# A nanobody against a putative oxidoreductase

The binder covers a largely nonpolar patch of helix and strand, edged by loops and charged side chains, on a putative oxidoreductase from the Terrabacteria group.

Target sequence: MKYALITGASGGLAHNIITAIKDDFFLILTDINPAISDKYNDLPNKLIVVSDLTDKDSINNLFDKILKITDKLDLVIHFAGILEIGSVMEVKVEALETLMQVNLFAVYFINQKAFPLLKKAKGRIIHLSSEYGTLLALPFHSFYTIAKRSIEAYNDSLRREITKFWHQGY

Starting nanobody: QVQLQESGGGLVQAGGSLRLSCAASAAGGKVLIMGWYRQAPGKERAAAAAADSGGGISAADSVKGRFTISRDNAKNTVYLQMNSLKPEDTAVYYCAALINRGNVDTYWGQGTQVTVSS

Here is the predicted structure of the unmutated complex.
């Protein structure tokens, strides 16, 4: 059985991707919106966890529940809400902090928590916009260029260090 | 092996039209998302339009009303109809696809040049 963690699971983009992969993966679906439980109640292989990604304890609870059902993750897809960094310069500081928490720090913490499980499955991490709409300018070219490259470089460096550790007998 | 083959670029006068196409050879995979991204000289690559396998489509505000994306799921092919072209639309247009072939990965085409002359 392959396992996929999907953040931002209540959105329209997530729905279409979930529908396309539901027969290939056990789906761990998380969103702050509790309506995801009703929306995906009919999925055969799922764990649904309502999580506030701005709250580290909520992220820890998510992984506590994941570890009760699997010791591996084959896929992590981030659909969490996104605004361009340029647009956020027009908002109040508190809103900016929330956007950075969702777009950068939550992704970092989830990837860090997922890493032992991803390592076991040799899994993938994929970052997508939460919607195709006005946010379809994938952060890769604007505000995600630095974050995505940093996350990729961080993940590659960590994978190399853990791989050295395992080859030495552990 | 996955390949994305783009076609339809070229030189066109302002106000003219072009139609881009991109076919994905997914080799037994499911193509989840296909889209067009463009990079103008001296600029970062930006999304133009995308389509998922469930009929969802999107377009950047700068091209809404002028560009239309369509997708043939049976052929794993996406089309970009570009009308009322402006010199600002001059860019290399890249096809990209998110494909599930056991693992879910992103694939990029080599790009096709679109030049809009004033």
């Amino acid at each position: 059985m392959k396992y996929a963690l999907i953040t931002g699971a209540s959105g329209g983009l997530a729905h279409n991707i979930i529908t396309a992969i539901k027969d290939d993966f056990f789906l761990i679906l998380t969103d702050i919106n509790p309506a995801i439980s009703d929306k995906y109640n009919d999925l055969p292989n799922k764990l649904i966890v309502v999580s506030d990604l701005t709250d580290k304890d909520s992220i820890n609870n998510l992984f506590d529940k994941i570890l009760k059902i699997t010791d591996k993750l084959d896929l992590v897809i981030h659909f969490a809400g996104i605004l361009e960094i340029g647009s956020v310069m027009e908002v109040k500081v508190e809103a900016l902090e929330t956007l950075m928490q969702v777009n950068l720090f939550a992704v970092y913490f989830i990837n860090q928590k997922a890493f032992p499980l991803l390592k076991k499955a040799k899994g993938r991490i994929i970052h997508l916009s939460s919607e195709y709409g006005t946010l379809l300018a994938l952060p890769f070219h604007s505000f995600y260029t630095i974050a995505k490259r940093s996350i990729e470089a961080y993940n590659d460096s960590l994978r190399r260090e853990i791989t050295k550790f395992w080859h030495q007998g552990y | 092996q996955v390949q994305l083959q783009e076609s339809g670029g070229g030189l066109v006068q302002a106000g003219g039209s072009l139609r881009l196409s991109c076919a994905a050879s997914a080799a037994g995979g499911k193509v989840l998302i296909m889209g067009w991204y463009r990079q103008a000289p001296g600029k970062e690559r930006a999304a133009a339009a995308a389509a998922d396998s469930g009929g969802g489509i999107s377009a950047a505000d700068s091209v809404k009303g002028r560009f239309t994306i369509s997708r043939d799921n049976a052929k794993n092919t996406v089309y970009l109809q570009m009308n009322s072209l402006k010199p600002e639309d001059t860019a290399v247009y890249y096809c990209a696809a998110l494909i599930n072939r056991g693992n879910v990965d992103t694939y990029w085409g080599q790009g096709t040049q679109v030049t809009v002359s004033s």

All structures and binding effects here are computed, not measured. Residues are numbered sequentially along each chain, not by an antibody scheme. Each design is made from and compared with the best so far, called the reference, which is initially the starting nanobody.

## CDR3 and CDR2 across the patch

Q: The binder's Val104, in CDR3, rests against the target's Leu75 and Ile126. After V104E, how well does this binder bind?

A: Less well than before, the prediction says. No reliable pose emerges, probably because a carboxylate is costly to bury among nonpolar strand residues.

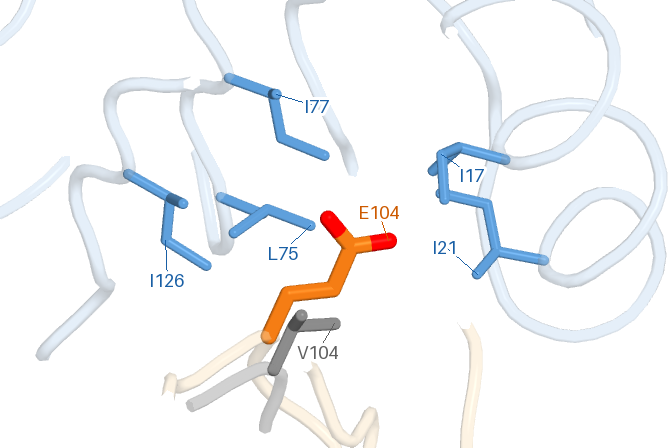
V104E is laid onto the earlier pose near target Leu75 and Ile126, with the old side chain gray, the new one orange and target residues blue. In every panel, a dashed line is a polar contact in that particular model; some don't hold up in repeat predictions, and the text doesn't count them.

Q: The binder's Gly54, in CDR2, grazes the target's Asn16. Is G54Y a neutral substitution as far as binding goes?

A: No, it is predicted to be detrimental. The binder cannot be placed with confidence, and the loop may need glycine's small size or flexibility.

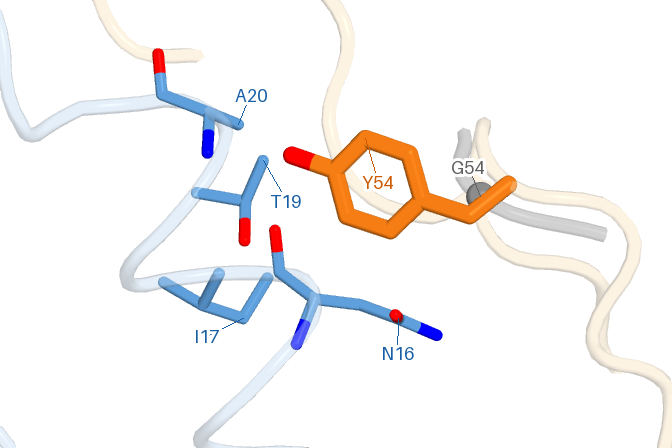
G54Y is laid onto the earlier pose near target Asn16, Ile17, Thr19 and Ala20.

Q: The binder's Ser58, in CDR2, lies against the target's Tyr132. Would S58G strengthen the grip?

A: No, the modelled grip weakens, and the pose is uncertain. Removing the side chain plausibly sacrifices contact with this target loop.

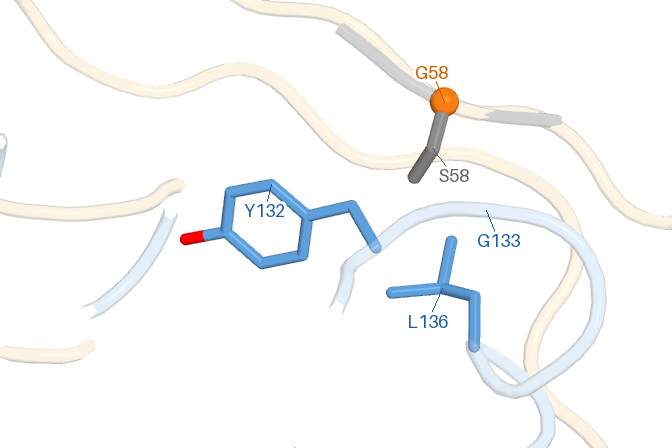
S58G is laid onto the earlier pose near target Tyr132, Gly133 and Leu136.

Q: The backbone of the binder's Gly102, in CDR3, hydrogen-bonds to the target's Lys2. Does G102Q compromise recognition?

A: Yes, predicted recognition suffers, with no dependable pose. Glutamine may disfavor the backbone shape that this bond requires.

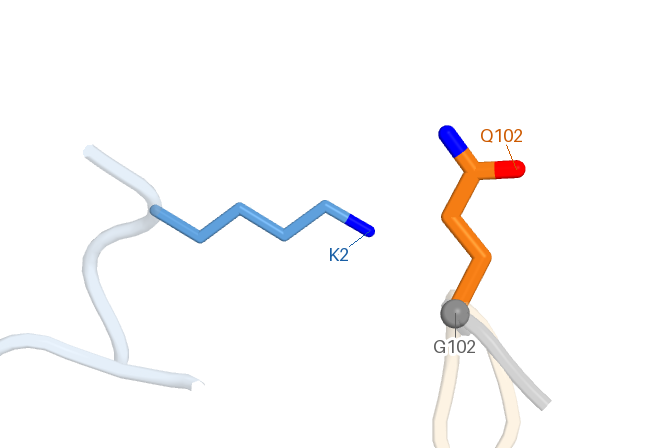
G102Q is laid onto the earlier pose beside target Lys2.

Q: G54E replaces the binder glycine that brushes the target's Asn16. If we swap it in, does the binder hold on any differently?

A: Yes, it is expected to hold less well, and its placement is unresolved. Since tyrosine also loses here, giving up glycine is a likelier cause than charge alone.

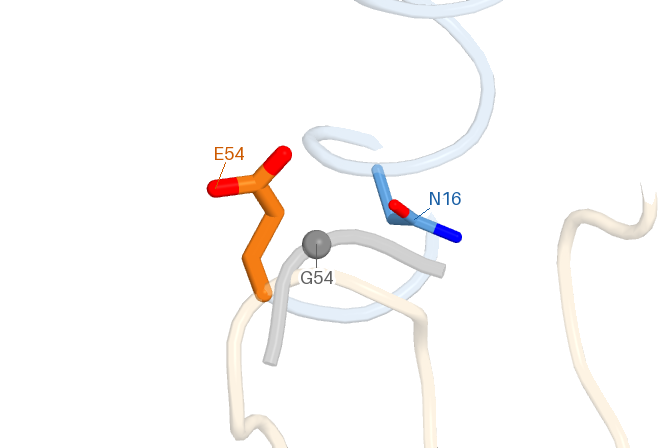
G54E is shown beside target Asn16.

Q: The binder's Ser58 offers the target's Tyr132 only a small side chain. After S58Y, how well does it bind?

A: Far better, by prediction, and this design becomes the reference. Tyr58 nestles against the target's Leu13, Ser130 and Tyr132, suggesting that its ring fills space between helix and loop. The pose shifts: binder Val104 gains contact with target Phe25, while binder Lys30 loses its hydrogen bond to the backbone of target Ala20.

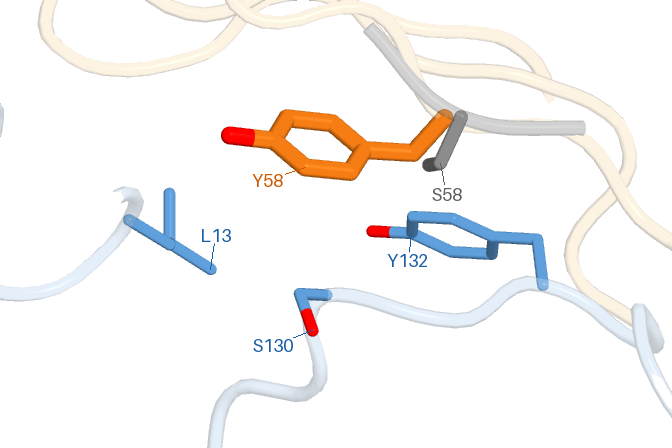
S58Y is shown with target Leu13, Ser130 and Tyr132, the old binder laid onto the new pose.

## Along the target's helical face

Q: The binder's Asp52, in CDR2, touches target Leu13 and hydrogen-bonds to target Asn16, while its Asn100, in CDR3, hydrogen-bonds to target Asp24. Is D52N/N100I neutral for binding?

A: No, it is computed to be highly detrimental, leaving no trustworthy pose. Losing aspartate's charge or changing the contact with Asp24 could be responsible, but the effects cannot be separated.

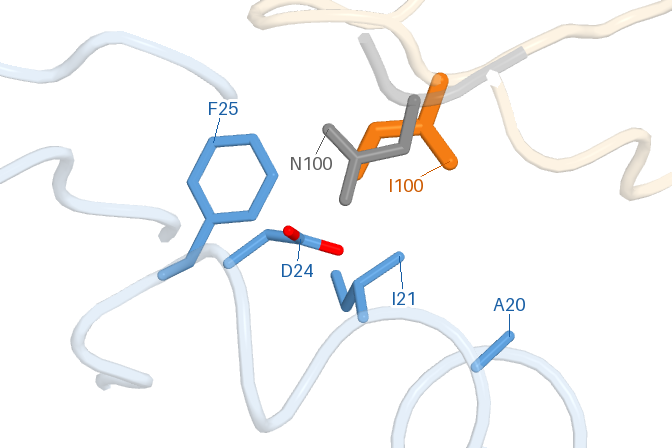
N100I is shown with target Ala20, Ile21, Asp24 and Phe25.

Q: The binder's Leu32, in CDR1, leans on target Ile21, and its Asp52 meets target Leu13 and Asn16. Would L32F/D52E strengthen the grip?

A: No, the predicted grip is far weaker, and no clear pose is found. Both side chains grow, so either might crowd the helix.

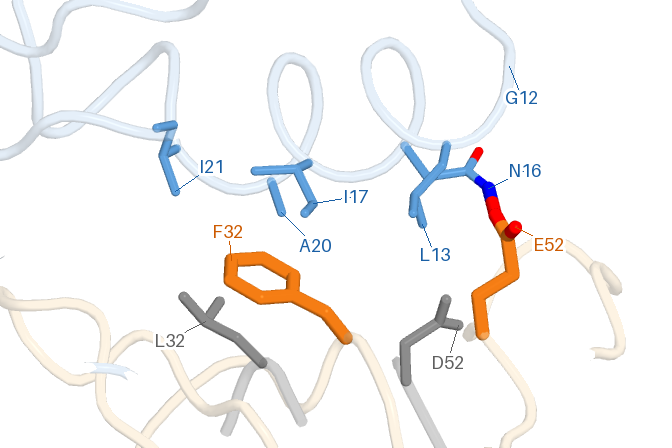
L32F/D52E is shown with target Leu13, Asn16, Ile17 and Ile21.

Q: The binder's Tyr58 contacts target Leu13, Ser130 and Tyr132, whereas its Thr106, in CDR3, makes no lasting contact. Does Y58A/T106P compromise recognition?

A: Yes, modelled recognition is severely compromised, and the binder has no assured position. Loss of the ring is the likely cause, given S58Y, although proline's part is not isolated.

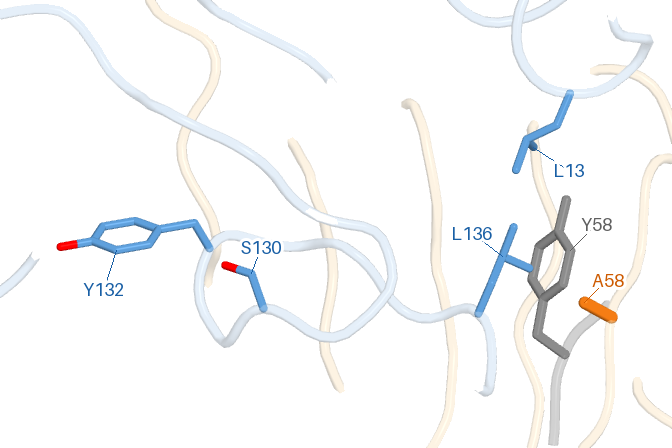
Y58A is shown with target Leu13, Ser130, Tyr132 and Leu136.

Q: The binder's Lys30, in CDR1, lies against target Ala20. With K30V swapped in, does the binder hold on any differently?

A: Yes, its predicted hold loosens. Val30 makes no stable contact, perhaps because it is too short. In the shifted pose, binder Ile33 and Tyr37 reach target Leu135, with Tyr37 hydrogen-bonding to its backbone, but binder Tyr58 leaves target Tyr132. The gains apparently do not repay the losses.

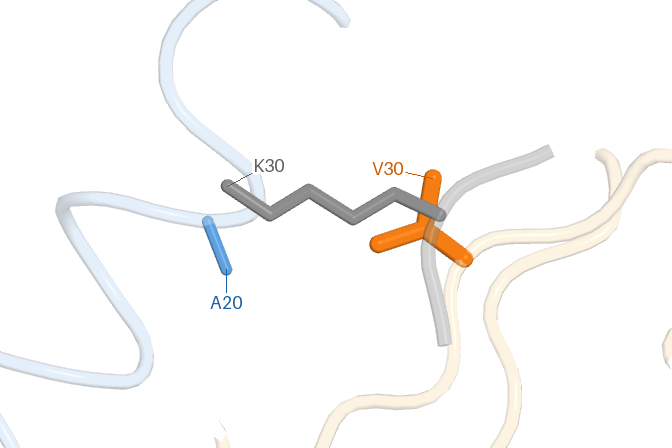
K30V is shown beside target Ala20.

## In and around CDR3 and CDR2

Q: Neither Ala96 nor Thr106, at the ends of the binder's CDR3, consistently touches the target. After A96W/T106P, how well does it bind?

A: Better than before in the prediction, so both substitutions join S58Y in the reference. Neither new residue touches the target consistently, so contacts do not explain the gain. The pair may steady the loop, but neither can be credited alone.

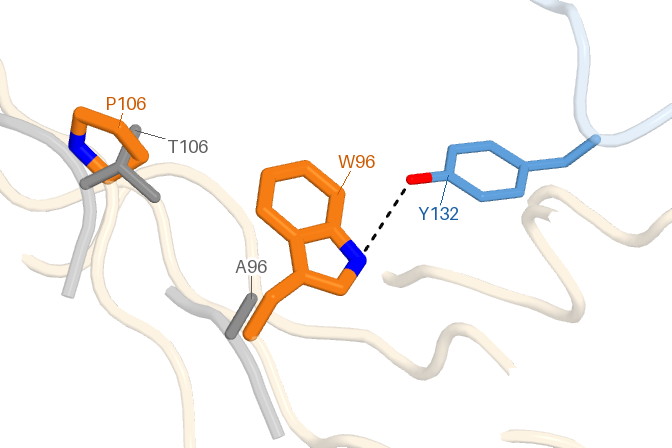
A96W/T106P is shown with target Tyr132.

Q: The binder's Asn103, in CDR3, only skims target Lys2 and Arg124. Is N103V a neutral change?

A: No, it is predicted to be detrimental. Val103 presses against Arg124, but the binder adopts a different pose. A branched, nonpolar residue may suit this loop or its charged surroundings less well.

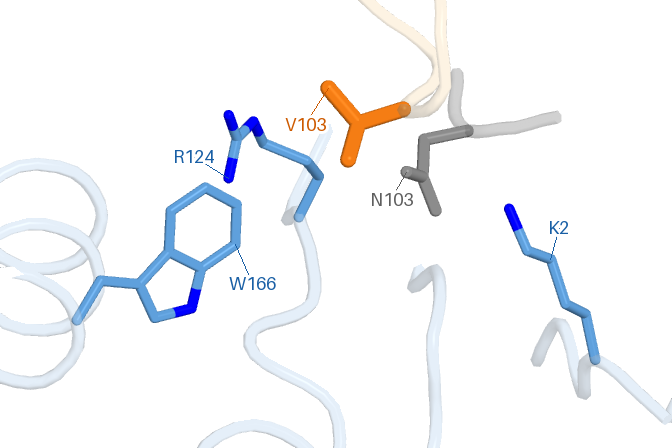
N103V is shown with target Lys2, Arg124 and Trp166.

Q: The binder's Gly56, in CDR2, lightly brushes target Asn16. Would G56E strengthen the grip?

A: No, the computed grip weakens. Glu56 still only grazes Asn16, while binder Lys30 loses contact with target Ala20 and binder Ala60 loses its backbone hydrogen bond to target Tyr132. The substitution seems to disturb the fit without adding anything useful.

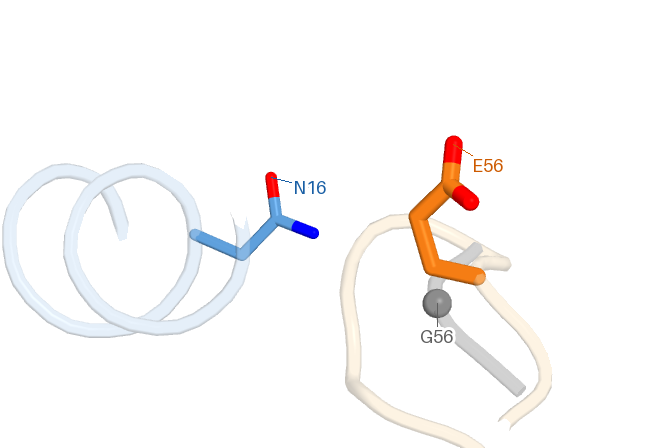
G56E is shown beside target Asn16.

Q: The binder's Asn100 hydrogen-bonds to target Asp24. Does N100L compromise recognition?

A: No, predicted recognition improves, and this design becomes the reference. Leu100 settles against target Ile21, Asp24 and Phe25, and covering this partly nonpolar surface probably outweighs the old bond. Binder Lys30 and Asn103 gain hydrogen bonds to the backbones of target Ala20 and Asp74, respectively, while binder Ala60 loses its bond to target Tyr132. This casts suspicion on D52N in the earlier D52N/N100I design, though isoleucine need not fit as leucine does.

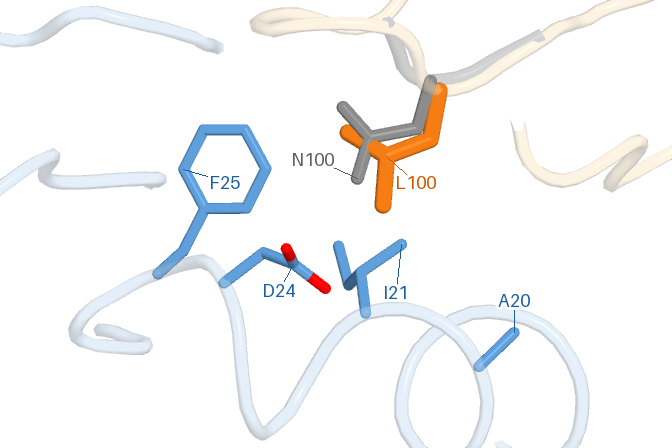
N100L is shown with target Ala20, Ile21, Asp24 and Phe25.

Q: The binder's Tyr58 now rests on target Leu13 and Tyr132, and its neighbor Ala59 has no regular partner on the target. If we swap in Y58L/A59G, does the hold change?

A: Yes, it is expected to loosen. The pose shifts, with Leu58 meeting target Leu13 and Ser130 but not Tyr132, and Gly59 just reaching Ser130. Lost aromatic contact, a more flexible backbone or both may be responsible.

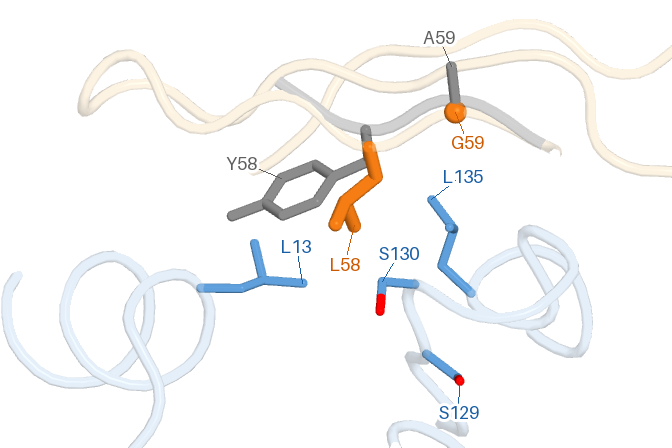
Y58L/A59G is shown with target Leu13, Ser129, Ser130 and Leu135, the old binder laid onto the new pose.

## The whole interface

The best design carries S58Y/A96W/N100L/T106P. It is predicted to bind far better than the starting nanobody, and its interface is modelled with confidence.

Final sequence: QVQLQESGGGLVQAGGSLRLSCAASAAGGKVLIMGWYRQAPGKERAAAAAADSGGGIYAADSVKGRFTISRDNAKNTVYLQMNSLKPEDTAVYYCWALILRGNVDPYWGQGTQVTVSS

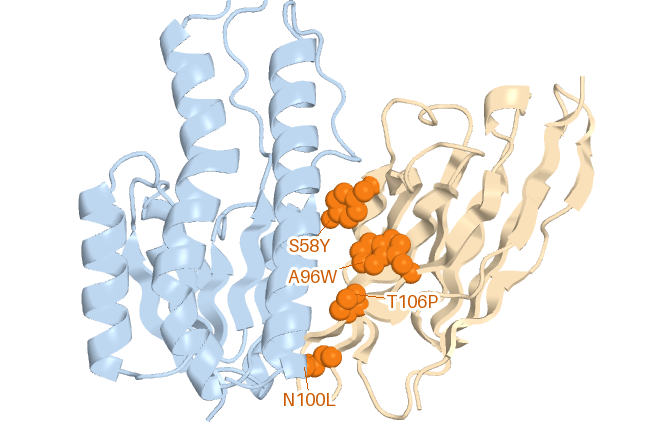
The final complex shows the target in pale blue and the binder in pale orange, with side chains that differ from the start as orange spheres.

The predictions favor tyrosine at binder position 58, spanning target Leu13 and Tyr132, and leucine at 100, against target Ile21 and Phe25. These extend a nonpolar core in which binder Leu32, Ile33, Leu98 and Val104 cover target Ile17, Ile21, Phe25, Leu75, Ile126 and Leu128. Binder Trp96 and Pro106 are favored as a pair, for reasons that remain unclear.

Around that core, the favored design keeps polar partners. Binder Lys30, Asp52, Gly102 and Asn103 hydrogen-bond to target Ala20, Asn16, Lys2 and Asp74, respectively, and binder Asp105 forms a salt bridge with target Arg124.

In the binder, the predictions argue against a negative charge at 104, larger residues in place of the glycines at 54, 56 and 102, valine at 30 or 103, and giving up the ring at 58. They also favor keeping Asp52, though that evidence comes only from paired substitutions.